# Designing a minibinder for an ArnR1-like winged helix protein

The target was an ArnR1-like winged helix-turn-helix domain-containing protein from Chloroflexota.

Target sequence: MRLRDAHKALLIALQAGSRLQVHRDLDGAKIYQLHALGDATSQELPAAMVMYLERHGLIESNLKFPAATFLLTDKGVQLAAQLSGSSRTPMGPRNFSE

Starting binder: SKKKSPDDDDDDDEEEELMERLMKVIGPIYMKLRARAEAAAAAAAAGSSSSSSSVPPLTPREQQALEVLSPIYGNWLRKKAARQ

The predicted pose of the binder on its target:
Amino acid sequence: MRLRDAHKALLIALQAGSRLQVHRDLDGAKIYQLHALGDATSQELPAAMVMYLERHGLIESNLKFPAATFLLTDKGVQLAAQLSGSSRTPMGPRNFSE
Amino acid sequence: SKKKSPDDDDDDDEEEELMERLMKVIGPIYMKLRARAEAAAAAAAAGSSSSSSSVPPLTPREQQALEVLSPIYGNWLRKKAARQ
Repeated sequence: MRLRDAHKALLIALQAGSRLQVHRDLDGAKIYQLHALGDATSQELPAAMVMYLERHGLIESNLKFPAATFLLTDKGVQLAAQLSGSSRTPMGPRNFSE
Repeated sequence: SKKKSPDDDDDDDEEEELMERLMKVIGPIYMKLRARAEAAAAAAAAGSSSSSSSVPPLTPREQQALEVLSPIYGNWLRKKAARQ
């Protein structure tokens, strides 16, 4: 799995509380919009970007009608944490498999 | 494994557009998280020992997001300045 800076930024935005919604236009094509936390600001994202993250199990739709919202999965949250790179502490035991 | 578009090399313009869109959303988030972290630290430093209920501290997830967004946002700004 390979992430570009845009994918990393999207994951972090979702972790911080931004909402990624999908709705359909007049032709039935899905439109993905990212909403800022606490603001009315939104930006449309390419479907390929959103589907890439979903295909890799990093986000999932809540299946809400008529507009679904995408949420971080546990894998997505963990990957966002790895992206920080500064959490290199022995948080908890060094051996998780014990 | 036939031929694949070397998207790493060719999609600079498309990634720039995506990042522009994302930064319009992420910039405010980053600034709000940073302001909350600064306010919480100021409250603690001002002697709000434990009885104060001013600004709630960031959750671990929010703190981590702040740490990750800082370099991403800075890198975006540097790239944008270089491409003007």

All structures and outcomes here were computed, and none was checked by experiment.

## The helical contact face

We began with three binder replacements: L to K at position 18, L to M at 33 and Q to K at 64. L18 had rested against target A6, P46 and M49, L33 had grazed A16, and Q64 had met A81. The combination was predicted to be deleterious. No reliable pose emerged, perhaps because lysine put a charge on a nonpolar patch. The starting design remained our template, the best design so far.

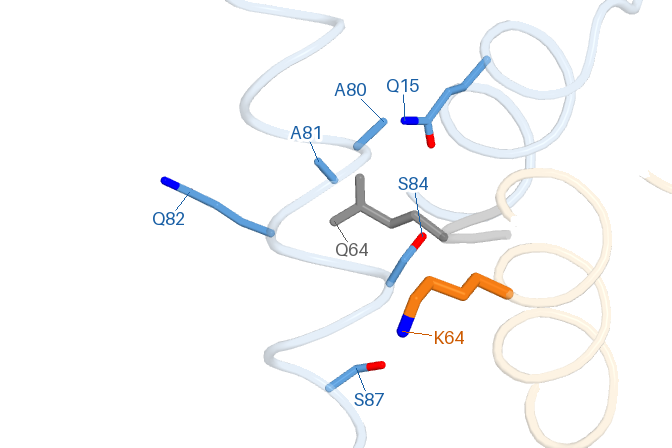
Q to K at position 64 near target Q15 and A81, with the old side chain gray, the new orange and target residues blue. Only one of the repeated predictions is pictured each time, with dashes for its possible hydrogen bonds; the description keeps to bonds found in a majority of the models.

Round two tried E to M at position 15 and I to M at 72. E15 had formed a salt bridge with target R4 and a hydrogen bond to D5's backbone, while I72 had touched K8. The pair was predicted to be neutral and was dropped. The methionines touched target R4, K8 and A9, possibly offsetting the lost polar bonds.

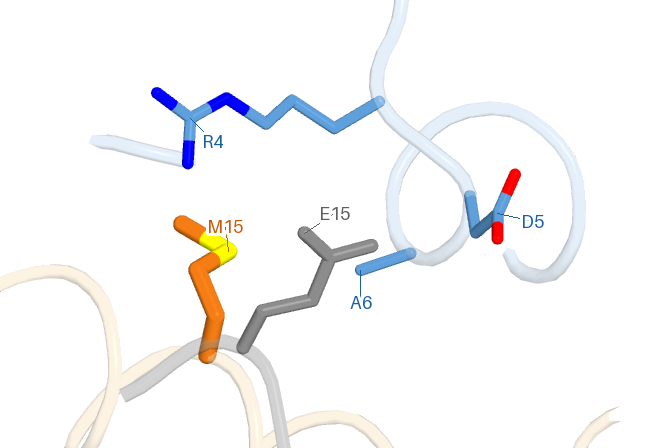
E to M at position 15, beside target R4, D5 and A6.

Next came D to Y at position 8 and L to W at 22. D8 had lacked a steady partner, whereas L22 had nestled among target A6, L10, L45 and M49. Predicted affinity was lower. The binder could not be placed confidently, suggesting that tryptophan was too bulky for that pocket.

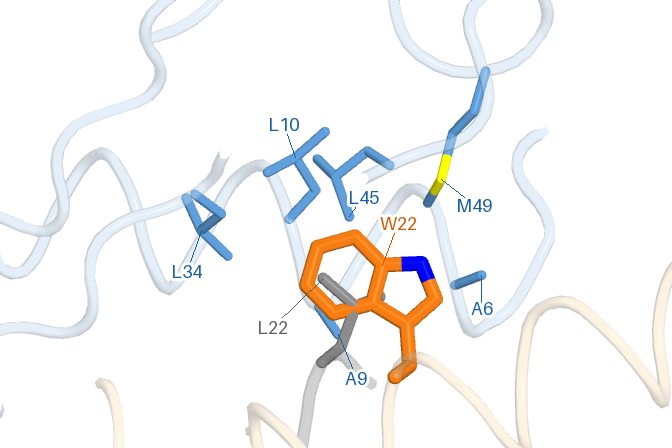
L to W at position 22, among target A6, L10, L45 and M49.

Round four combined M to H at position 19, M to V at 23 and A to L at 65. M19 had covered target D5, A6 and A9, M23 had skimmed A9, and A65 had met A16. This design was inferior by the score. Its pose was uncertain, leaving no contacts to explain why.

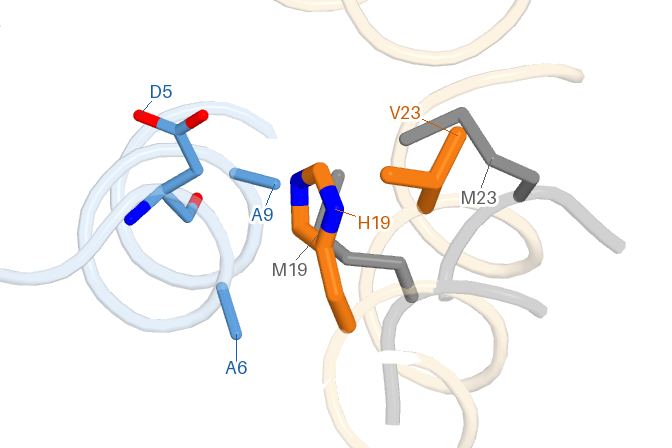
M to H at position 19 and M to V at 23, overlaid on the earlier pose near target D5, A6 and A9.

## The edges of the helical face

Round five brought I to N at position 29 and Q to N at 64. I29 had brushed target A16, S18 and L37, and Q64 had leaned on A81. Predicted affinity was higher, and this became the template. N64 added hydrogen bonds to target Q15 and the backbone of A80, while N29 only grazed L37. The shorter amide at 64 may have fitted better, though neither replacement was tested alone.

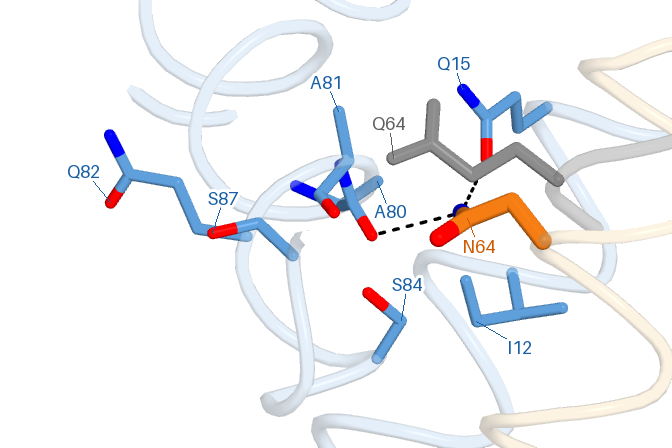
Q to N at position 64, near target Q15, A80 and A81.

What about K to R at position 24 with V to M at 25? Both old residues had touched target Q43, and V25 had also met L34, A36 and S42. The result was expected to be a far weaker binder. No dependable pose was found, possibly because the target's strands left little room beyond a valine.

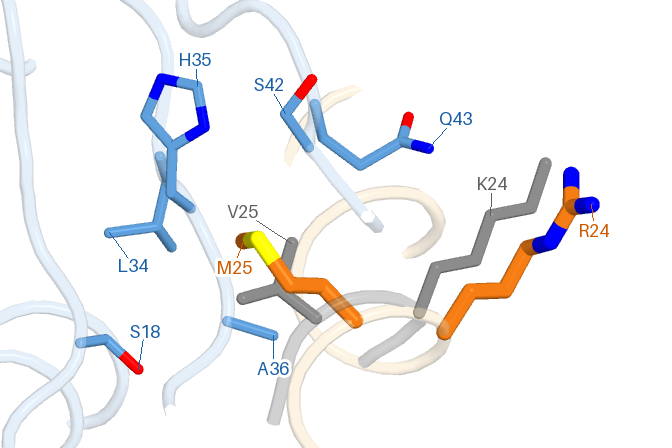
K to R at position 24 and V to M at 25, overlaid on the earlier pose near target L34, A36 and Q43.

## Around target R4, D5 and A6

Round seven made E to D at position 15, K to Y at 24 and I to M at 72. E15 had paired with target R4, K24 had met Q43, and I72 had touched D5 and K8. Predicted affinity was about the same, so the template stayed. In a shifted pose, D15 hydrogen-bonded to the backbone of target D5 and A6, but binder V68 lost target L83 and S84. Gains and losses may have cancelled.

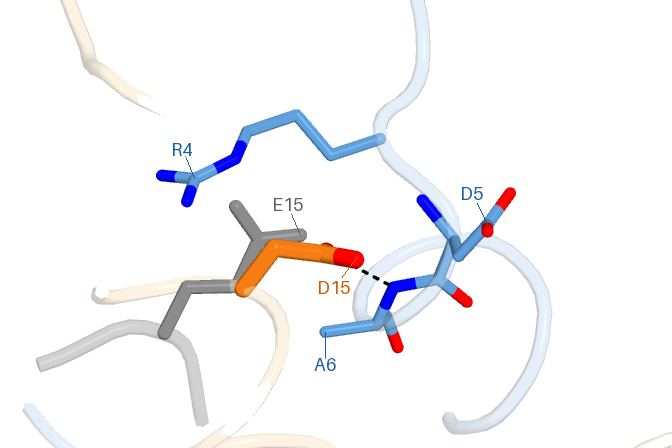
E to D at position 15, beside target R4, D5 and A6.

Then came E to Y at position 15 and N to R at 75, where glutamate had bridged to target R4 and asparagine had scarcely reached D5. The pair was predicted to be beneficial and was kept. Y15 lay against target R4 and A6 and hydrogen-bonded to the backbone of D5 and A6, while R75 formed a salt bridge with D5. Removing one negative charge and adding a positive one plausibly suited that aspartate.

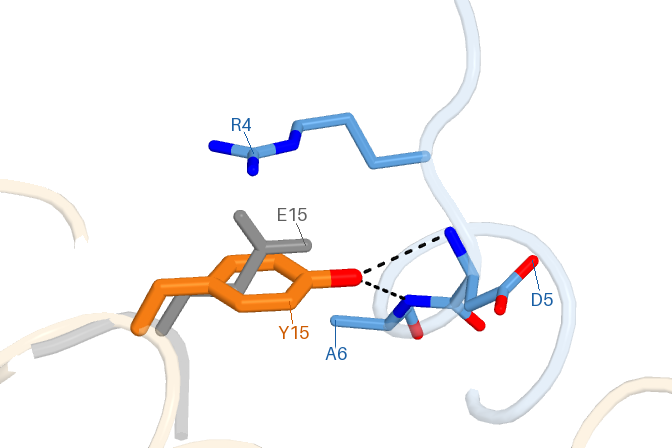
E to Y at position 15, beside target R4, D5 and A6.

## The nonpolar centre and target Q15

Round nine paired L to F at position 22 with R to N at 61. L22 had sat among target A6, L10 and L45, and R61 against Q15. Predicted affinity was much lower. F22 reached additional residues, but the binder moved and its Y15 lost the hydrogen bonds to the target backbone. The larger ring may have levered the helix out of place.

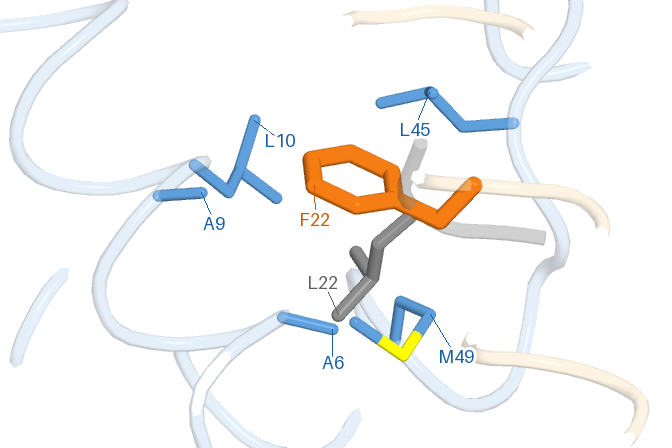
L to F at position 22 near target A6, L10 and L45, with the old binder overlaid on the new pose.

Round ten tried R to H at position 61 and L to D at 69. R61 had touched target Q15, and L69 had covered A9 and I12. This was predicted to be strongly deleterious. No trustworthy pose resulted, plausibly because burying aspartate against nonpolar residues is costly.

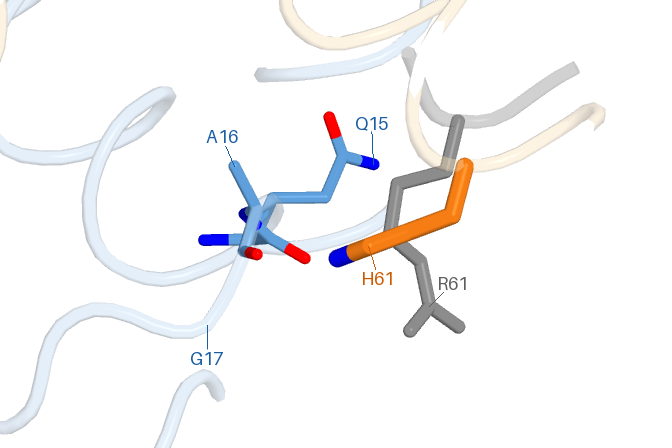
R to H at position 61, overlaid on the earlier pose near target Q15, A16 and G17.

## The binder's loops and first helix

Next were D to P at position 7, D to L at 10 and L to A at 18. Neither loop aspartate had held a steady contact, while L18 had touched target A6, P46 and M49. The design was superior by the score and became the template. Binder P7 now met target R2, R4 and Y52, and binder L10 covered target P46, A48 and M49. The binder's unchanged D8 gained bonds to target R4 and H7. The smaller A18 may have made room for a more hydrophobic loop to settle.

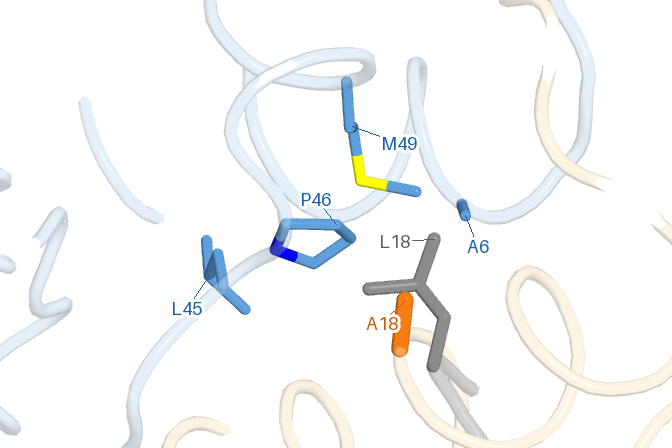
L to A at position 18, near target A6, P46 and M49.

Round twelve made M to L at position 31, A to R at 39 and P to R at 56, all sites without a steady target contact. The variant was expected to be a stronger binder and was carried forward. The new residues found no steady partners either. Binder I26 regained target A9, but the contacts did little to explain the gain.

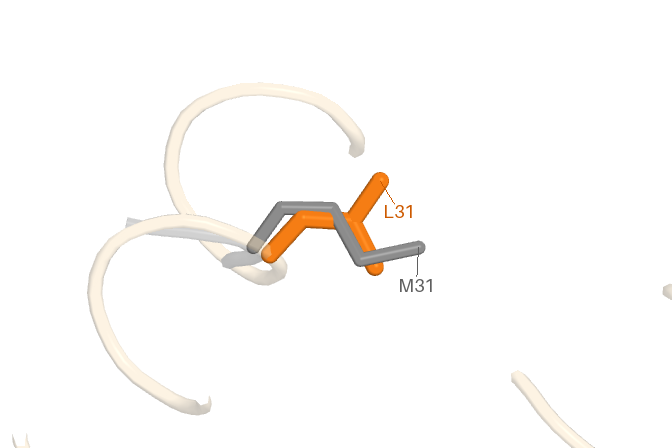
M to L at position 31, with no target residue close enough to draw.

## Contacts along both helices

Round thirteen introduced N to F at position 64, V to F at 68 and R to Y at 75. N64 had hydrogen-bonded to target A80 and S84, V68 had met I12, L83 and S84, and R75 had paired with D5. The design was far inferior by the score. Both phenylalanines reached target I12, but the hydrogen bonds and salt bridge vanished. Aromatic bulk was apparently a poor substitute.

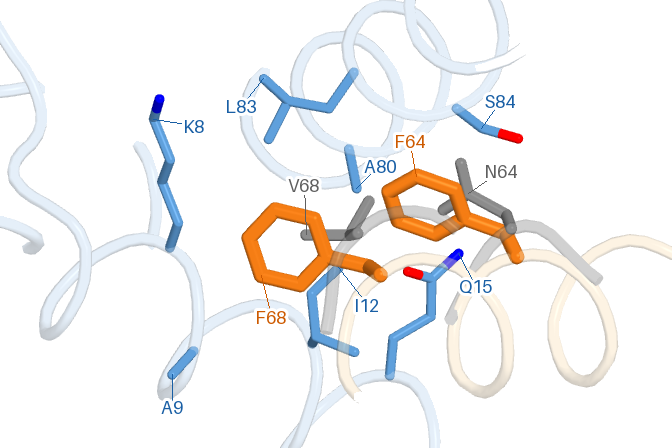
N to F at position 64 and V to F at 68, near target K8, I12, L83 and S84.

Then came A to D at position 18, K to E at 24 and R to H at 75. A18 had touched target P46 and M49, K24 had met Q43, and R75 had bridged to D5. Predicted affinity was far lower. The pose moved, and salt bridges to target D5 and R4 were lost, though another formed to R4. Placing charged D18 on a nonpolar patch probably added to the cost.

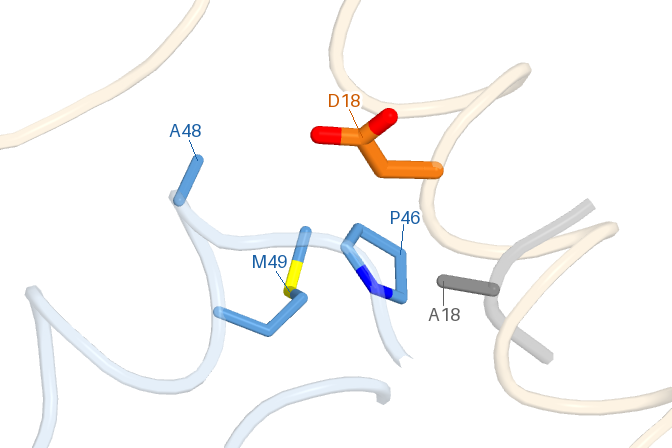
A to D at position 18, beside target P46, A48 and M49.

Round fifteen tried L to A at position 22, E to S at 67 and V to G at 68. L22 had contacted target A6, L10 and L45, E67 had hydrogen-bonded to S86, and V68 had covered I12, L83 and S84. A weaker binder was predicted. All three smaller residues made only glancing contact, probably leaving gaps.

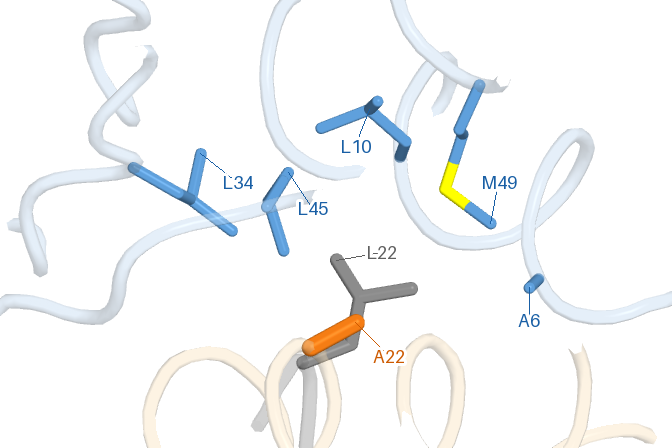
L to A at position 22, among target A6, L10, L34 and L45.

Round sixteen combined R to S at position 21, N to G at 64 and I to Y at 72. R21 had touched target Q43 and bonded to E44's backbone, N64 had bonded to A80 and S84, and I72 had met D5 and K8. The set was predicted to be severely deleterious. Those hydrogen bonds disappeared, a likely contributor, and glycine may also have loosened the helix.

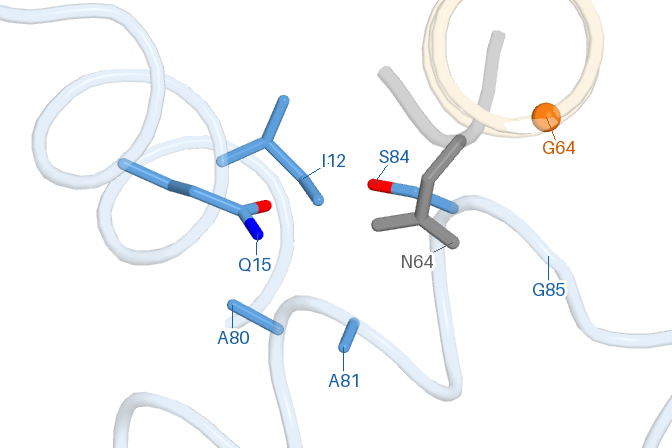
N to G at position 64, near target Q15, A80 and S84.

Round seventeen made M to D at position 19, R to T at 21 and R to Q at 61. M19 had touched target D5 and A6, R21 had engaged Q43 and E44, and R61 had met Q15. This was expected to be a much weaker binder. D19 hydrogen-bonded to the backbone of target A6, but the E44 bond and several loop contacts went. Repulsion from target D5 may have contributed.

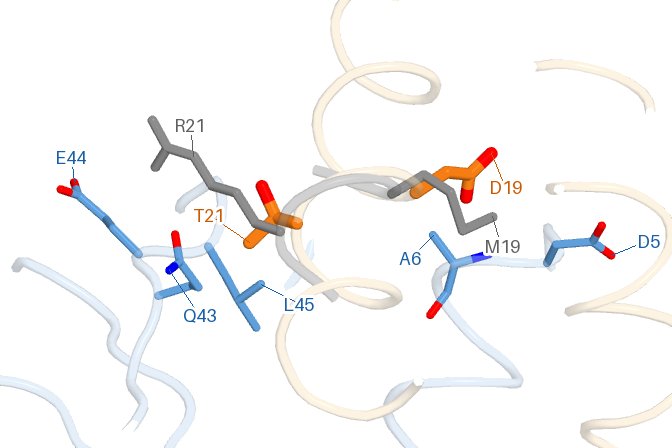
M to D at position 19 and R to T at 21, near target D5, A6, Q43 and E44.

## The whole interface

The best design was the template from round twelve, which also carried the replacements from rounds five, eight and eleven. Its predicted affinity was far higher than the starting design's, and its interface was modelled confidently.

Final binder: SKKKSPPDDLDDDEYEEAMERLMKVIGPNYLKLRARAERAAAAAAAGSSSSSSSVRPLTPREQNALEVLSPIYGRWLRKKAARQ

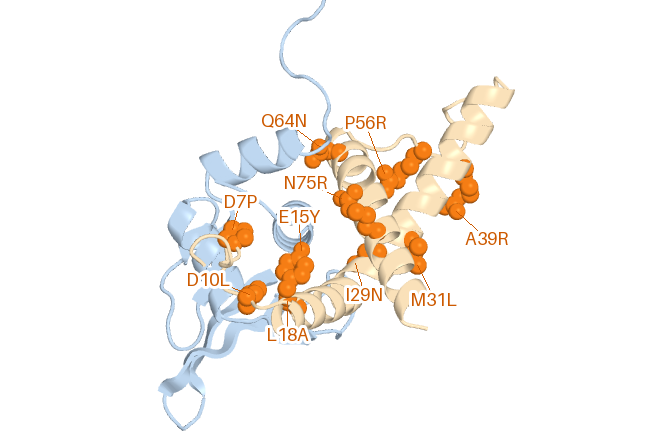
The final complex, with the target pale blue, the binder pale orange and side chains that differ from the start as orange spheres.

So what did this target want? Since replacements always came in groups, each preference remained an inference. The predictions favored an aliphatic centre of binder M19, L22, V25, I26, V68 and L69. Around it, they favored polar anchors: Y15 for the backbone of target D5 and A6, R21 for target E44's backbone, N64 for target A80 and S84, and R75 for the charge on target D5. They also favored a loop carrying P7, D8 and L10, together with a small A18.

The predictions disfavored designs that enlarged or shrank binder positions 22 and 68, lengthened 25, put charge at 18, 19 or 69, or gave up the polar anchors.